A binder for this site on an immunity protein 40 domain-containing protein from Burkholderiales faces a mixed chemical problem. Nonpolar side chains from helices and strands lie beside charged residues and exposed backbone, so covering the greasy surface also means taking water away from polar groups.

The target sequence was: MSISKVLELYARSGRSLIDNGLNEAALPIAVAETALELFAQQRWRVLGGDVYHLTEDGRFESTYEDWFYEGDDVDASITVARDFIRSLNGRTGYVVFVVAEK

The starting design, a 76-residue minibinder, had the sequence: MKEVAAMTEDEIRELIRSVLEDMGVPDEEFEKLTQILFDFLMRVKLSEEAERDPEKYKEESKNVNFGPFFNRKFGN

This is the structural model for those sequences.
């Protein structure tokens, strides 16, 4: 099942933001491009996302950095997201992806 | 395969259980990992509903708290 690879990535690397009061799952920036490849294989559009920093005492804080893609092309959405992720180069933050199946 | 947007919450939970069992995750991690995957899959489901069926989205999202991007795009 193709979706199972996305779920395995989130199970291996994902972090819950429930302690922040949010029903969101985040991935380390280091694995974000792997996630984008899997989203592309599913033909999911990446609508955008939010960036978080993990503080020294273990709390997530939004950096208020985000990106968005408002078109309807899967491959373009992946390219926009990848460019944004690469602009974060060298950071130890986390990304919440917002995706759509069609 | 059935699209996530068409799945019930019970179907989503069964998919998650199957994946975690196949990965061989320890029993003590099961609840934590289920929460992570459930929140992600509900995100996927609600993103499509927000675009296609706003009235259904409003009802299904009443008790779900999202980050700044999603609220800016779909909520207020």
């Amino acid at each position: 099942m193709s979706i199972s690879k996305v779920l395995e990535l989130y199970a291996r690397s994902g972090r819950s933001l429930i302690d922040n009061g949010l029903n969101e799952a985040a991935l380390p920036i280091a694995v974000a491009e792997t996630a984008l490849e899997l989203f592309a294989q599913q033909r999911w559009r990446v609508l955008g996302g939010d960036v978080y920093h993990l503080t020294e005492d273990g709390r997530f804080e939004s950096t208020y950095e985000d990106w968005f893609y408002e078109g309807d092309d899967v491959d373009a959405s992946i390219t926009v997201a990848r460019d944004f992720i690469r602009s974060l180069n060298g950071r130890t933050g986390y990304v919440v992806f917002v995706v759509a199946e069609k | 395969m059935k699209e996530v947007a068409a799945m019930t919450e019970d179907e989503i939970r069964e998919l998650i259980r199957s994946v975690l069992e196949d990965m061989g995750v320890p029993d003590e991690e099961f609840e934590k990992l289920t929460q992570i995957l459930f929140d992600f899959l509900m995100r996927v489901k609600l993103s499509e509903e927000a675009e296609r069926d706003p009235e259904k989205y409003k009802e299904e999202s009443k008790n779900v708290n999202f980050g700044p991007f999603f609220n800016r795009k779909f909520g207020n």

All structures and binding effects described here were inferred by computation, not observed. Each variant was compared with its parent, the best design up to that point.

D39L, in the binder's second helix, was predicted to be harmless. Asp39 had rested against target Asn23 and Glu24; leucine kept both and reached target Ser16 and Ile18. The wider contact brought no clear advantage, so the parent was retained.

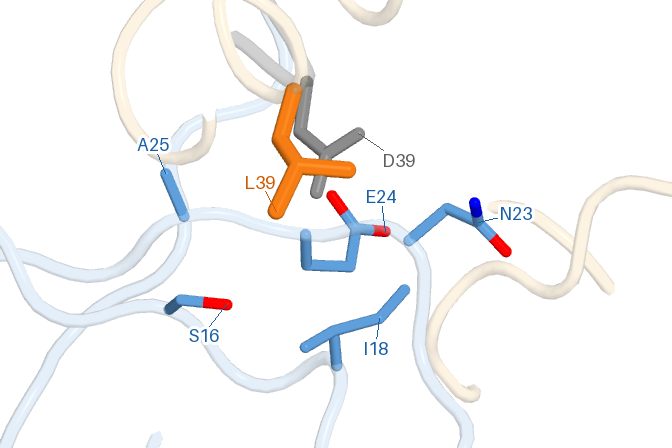
D39L, with the old side chain in gray, the new one in orange, and target Ser16, Ile18, Asn23 and Glu24 in blue. Only one of the repeated predictions is pictured each time, with dashes for its possible hydrogen bonds; only those that persist from model to model count as bonds in the text.

E3R, in the N-terminal loop, left predicted binding about the same and was not kept. Glu3 had formed a salt bridge with target Lys102 while lying near the like-charged target Glu101. Arginine only grazed both, perhaps removing an attraction and a repulsion together.

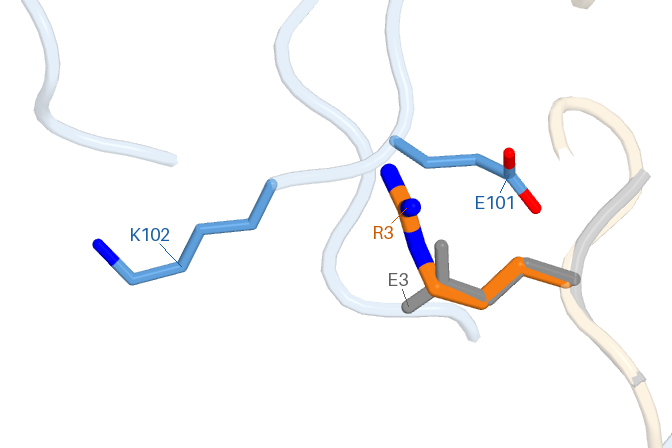
E3R beside target Glu101 and Lys102.

E3D was also predicted to be neutral, and Glu3 stayed. The shorter acid reproduced both the salt bridge to target Lys102 and the close approach to Glu101, preserving the electrostatic compromise.

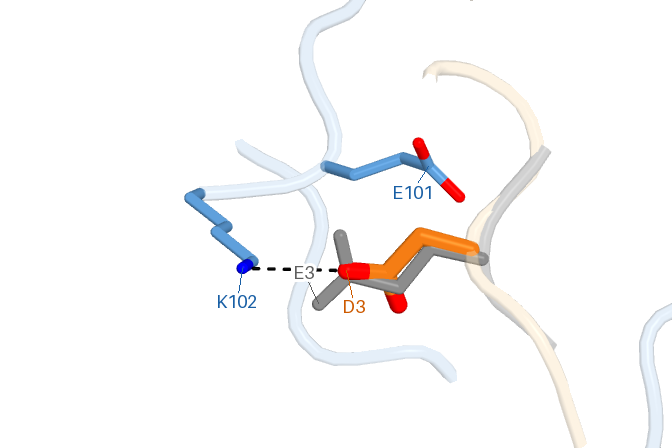
E3D beside target Glu101 and Lys102.

In the fourth helix, F69M was predicted neither to boost nor to diminish binding. Like phenylalanine, methionine lay against target Gly48, Phe68 and Val98, with a backbone hydrogen bond to Asp50, but it exchanged target Leu47 for Gly49 and Asp66. A flexible nonpolar chain apparently could stand in for the ring, although it was not adopted.

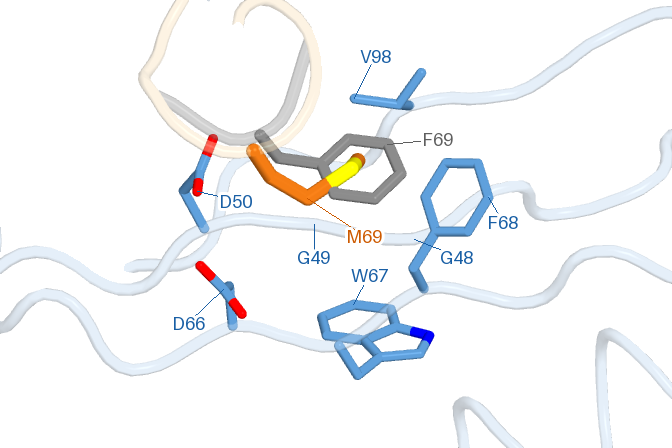
F69M among target Gly48, Gly49, Asp50, Asp66, Phe68 and Val98.

E48T, in the second helix, was predicted to boost binding. Glu48 had held its negative charge close to target Glu101, whereas threonine packed against that residue and hydrogen-bonded to its backbone. Binder Val44 and Ser47 also gained contacts with target Val99 and Ala100, respectively. Replacing a repelled carboxylate with a small, neutral polar group plausibly let the helix settle against this segment. This variant became the parent.

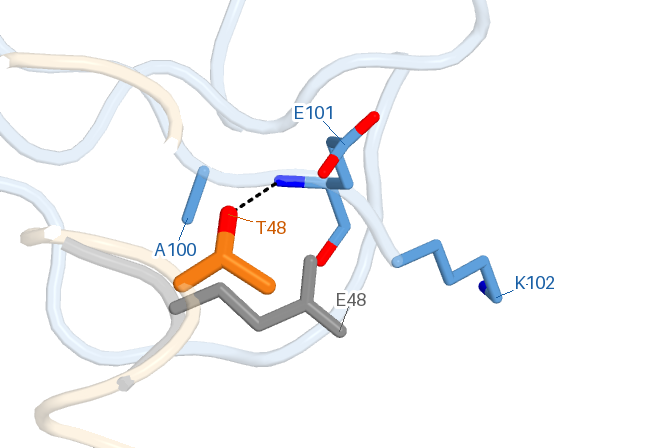
E48T next to target Ala100, Glu101 and Lys102.

The first-helix mutation L20K was predicted to be harmful and was discarded. Leu20 had only brushed target Ala11, and lysine made no steady target contact, while neighbouring binder Val19 lost its contact with target Ser4. These small changes explain little; the leucine may have supported the binder's own fold.

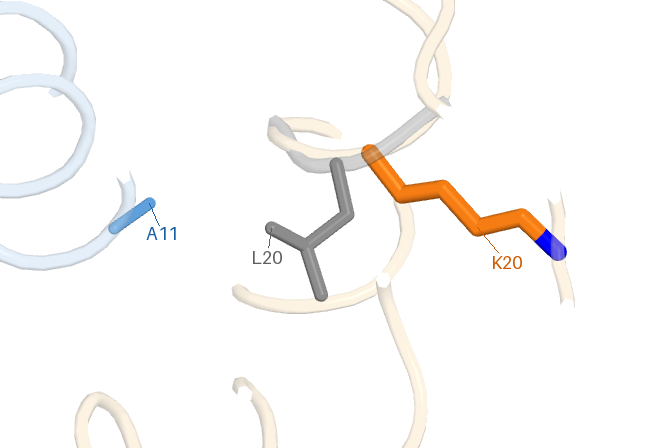
L20K near target Ala11.

D39M made no appreciable difference to predicted binding and was not carried forward. As leucine had, methionine added target Ser16 and Ile18 to the aspartate's contacts with Asn23 and Glu24. Elsewhere, binder Ile36 parted from target Arg15, and binder Ser47 from target Ala100.

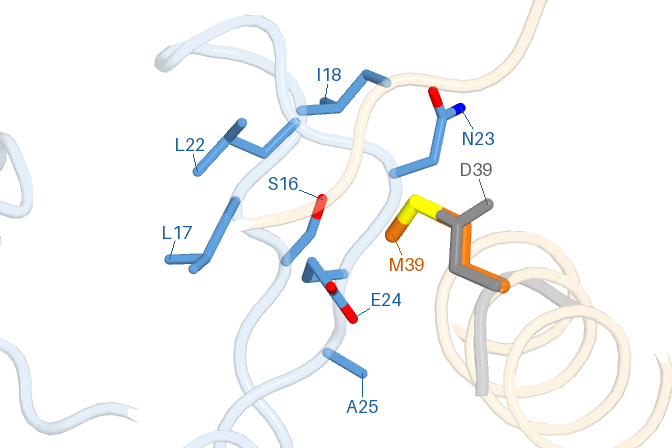
D39M with target Ser16, Ile18, Asn23 and Glu24.

V4H, in the N-terminal loop, was predicted to diminish binding, so valine remained. Histidine preserved the backbone hydrogen bond to target Glu101 but packed against target Ile3 instead of Glu101. Binder Glu3 and Thr48 also stopped packing against Glu101, suggesting that the larger ring loosened the local fit.

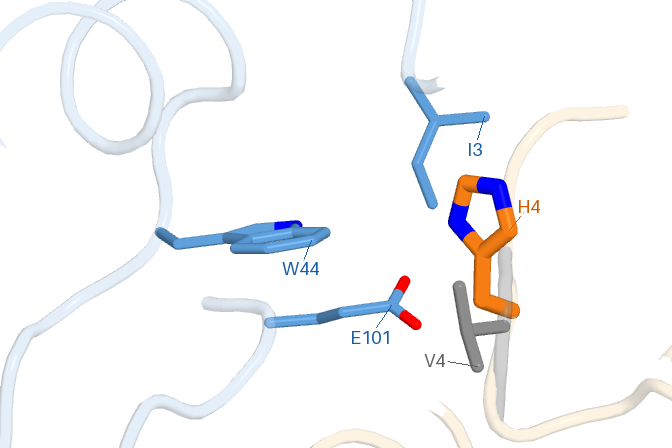
V4H with target Ile3, Trp44 and Glu101.

D39A was predicted to be harmless, and the parent again stood. Of the aspartate's two partners, alanine kept target Glu24 and gave up Asn23. Acidic, small and large nonpolar residues had now performed alike, implying that position 39 demanded little of its side chain.

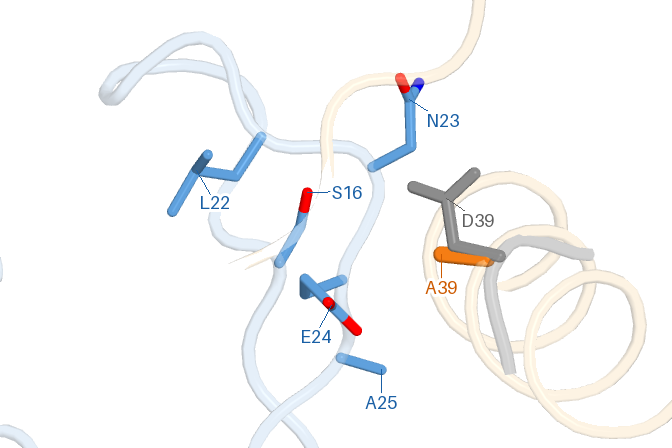
D39A near target Ser16, Asn23 and Glu24.

Further along the second helix, S47A was predicted to be helpful. Serine had hydrogen-bonded to the backbone of target Val99 and touched Ala100, whereas alanine only skimmed this strand. Binder Arg43 meanwhile shifted from target Val98 towards Asn23 and Glu24, bonding to the Asn23 backbone. The hydroxyl may not have repaid the cost of shedding water, or the rearrangement may have mattered; the contacts do not distinguish these explanations. E48T/S47A became the parent.

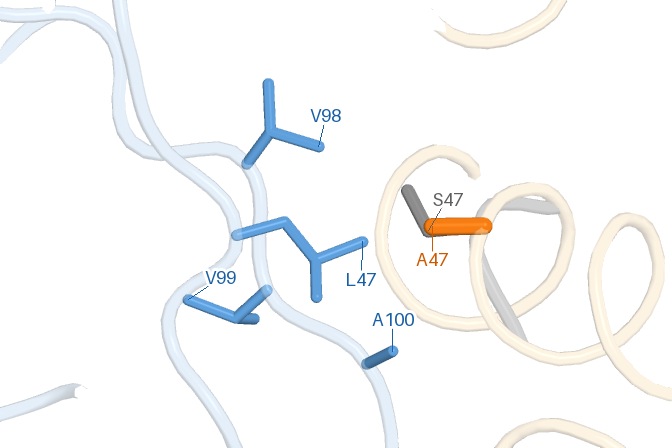
S47A facing target Leu47, Val98, Val99 and Ala100.

M23T, in the first helix, was predicted to have little effect and was set aside. Methionine had lain across target Glu8 and Ala11, while threonine scarcely reached Glu8, suggesting that those contacts contributed little.

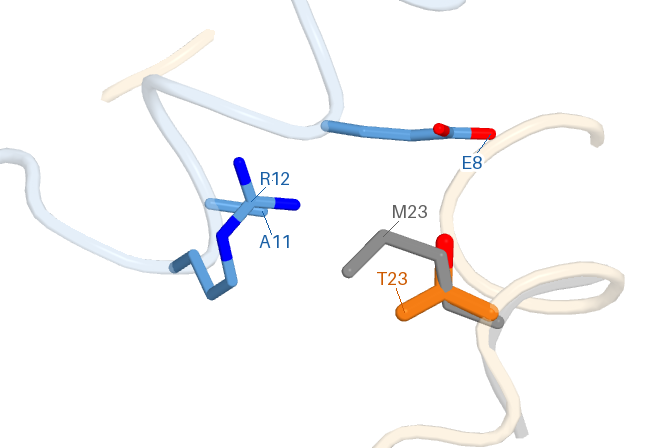
M23T opposite target Glu8, Ala11 and Arg12.

R43Q, in the second helix, was predicted to boost binding. Arginine had formed a salt bridge with target Glu24 and a hydrogen bond to the Asn23 backbone. Glutamine gave these up, packing against target Val98 and bonding to the Val99 backbone, while binder Arg52 lost a hydrogen bond to the backbone of target Lys102. A neutral amide is cheaper to bury than a charged guanidinium group, which may have outweighed the losses. E48T/S47A/R43Q became the parent.

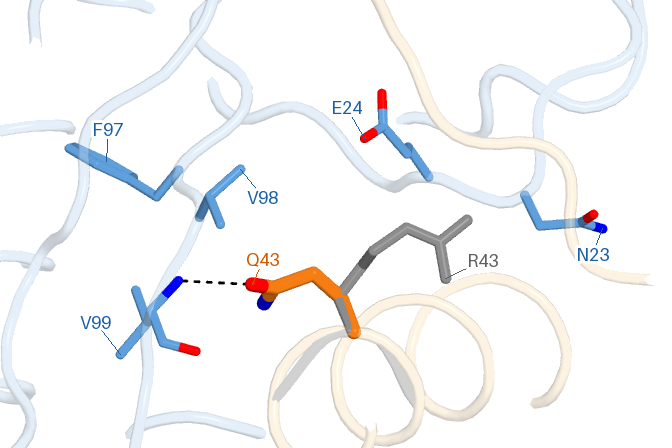
R43Q with target Asn23, Glu24, Val98 and Val99.

The loop mutation N63E was predicted to be neutral and was not kept. Both asparagine and glutamate made only glancing contact with target Asn23. Binder Gln43 switched its hydrogen bond from target Val99 to Glu24, hinting that its exact partner was not critical.

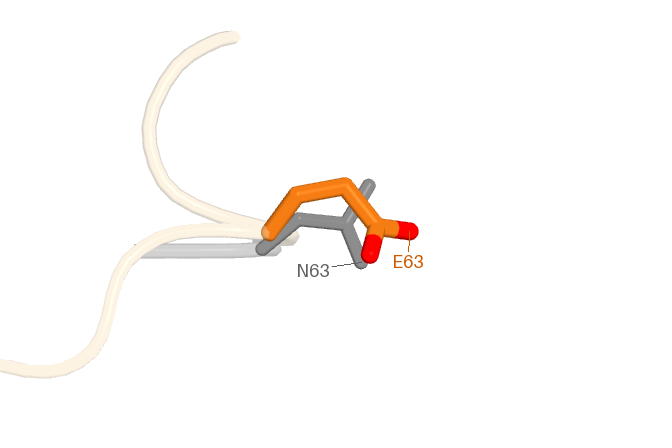
N63E, with no target residue close enough to be drawn.

L33A, in the second helix, was predicted to be harmless but offered no reason to change the parent. Leucine's contact with target Ala11 disappeared, and alanine made no lasting replacement, so that contact appeared dispensable.

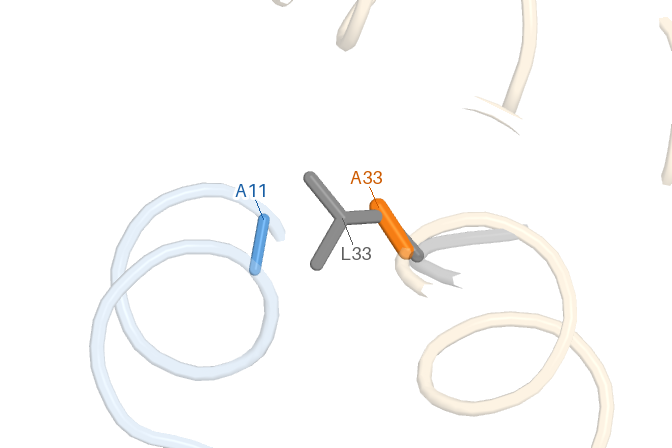
L33A near target Ala11.

F66L, in the loop before the fourth helix, left predicted binding essentially unchanged. Phenylalanine had leaned on target Glu24, whereas leucine only skirted Leu22, Asn23 and Glu24. The ring seemed unnecessary, though it stayed in the parent.

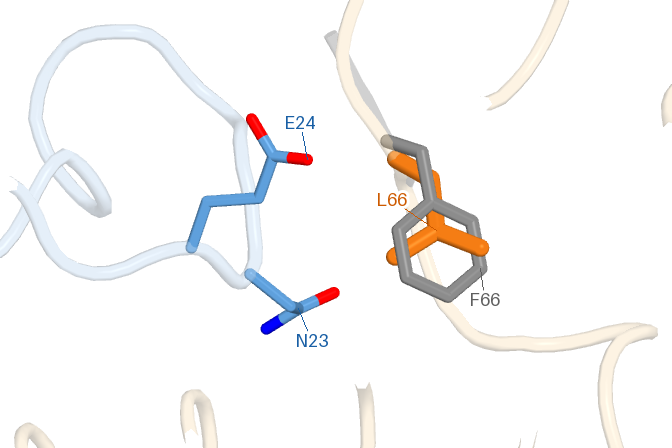
F66L beside target Asn23 and Glu24.

F66M was likewise predicted to be harmless and was not adopted. Methionine simply took over the ring's contact with target Glu24.

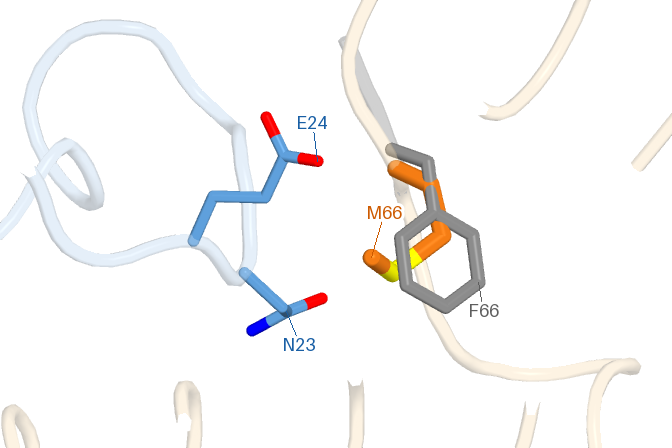
F66M beside target Asn23 and Glu24.

F66Y was predicted neither to help nor to harm, and Phe66 was retained. Tyrosine kept target Glu24 and added Asn23, while binder Gln43 moved from target Val98 and Val99 to Glu24. Position 66 thus accepted each of the sizeable, uncharged replacements tried.

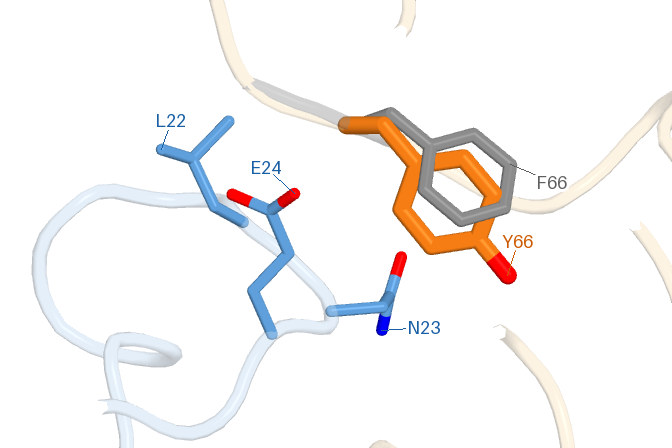
F66Y beside target Leu22, Asn23 and Glu24.

The best design overall was E48T/S47A/R43Q, which had a confidently modelled interface and was predicted to bind far better than the start. Its sequence was: MKEVAAMTEDEIRELIRSVLEDMGVPDEEFEKLTQILFDFLMQVKLATEAERDPEKYKEESKNVNFGPFFNRKFGN

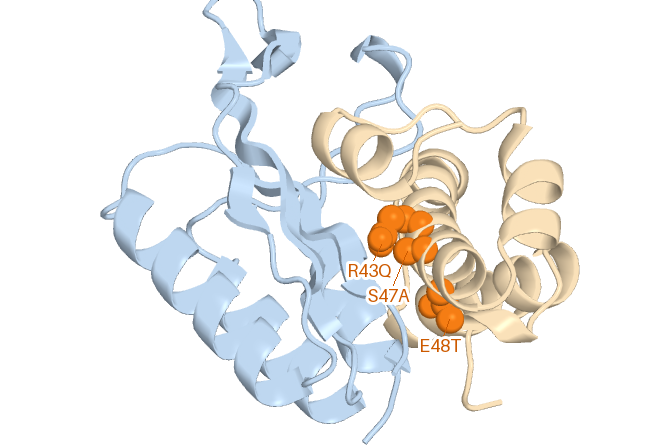
The final complex, with the target in pale blue, the binder in pale orange and the side chains changed by E48T/S47A/R43Q as orange spheres.

The predictions favored a binder that covered two nonpolar patches. Binder Leu15, Val19, Ile36, Leu37, Phe40 and Leu41 lay on the target helix around Leu7 and Tyr10, with Phe40 and Val44 reaching target Trp44. Binder Phe69, Phe70 and Phe74 covered the strand surface around target Leu47, Phe68 and Val98. Backbone hydrogen bonds tied binder Val4 and Ala5 to target Glu101, and binder Asn65 and Gly67 to target Asn23 and Glu24, while binder Glu51 and Arg72 paired with target Arg45 and Asp66. Most of these positions were never varied, so their roles rest on modelled contacts alone.

The clearest preference was for uncharged side chains facing target Val98 to Glu101: an amide at binder position 43, a small nonpolar residue at 47 and a small hydroxyl-bearing one at 48. Positions 3, 23, 33, 39, 63, 66 and 69 tolerated the replacements tried. The predictions favored keeping aliphatic residues at 4 and 20 over histidine and lysine, respectively, and avoiding glutamate at 48, serine at 47 and arginine at 43, even though the last two offered a hydrogen bond or a salt bridge.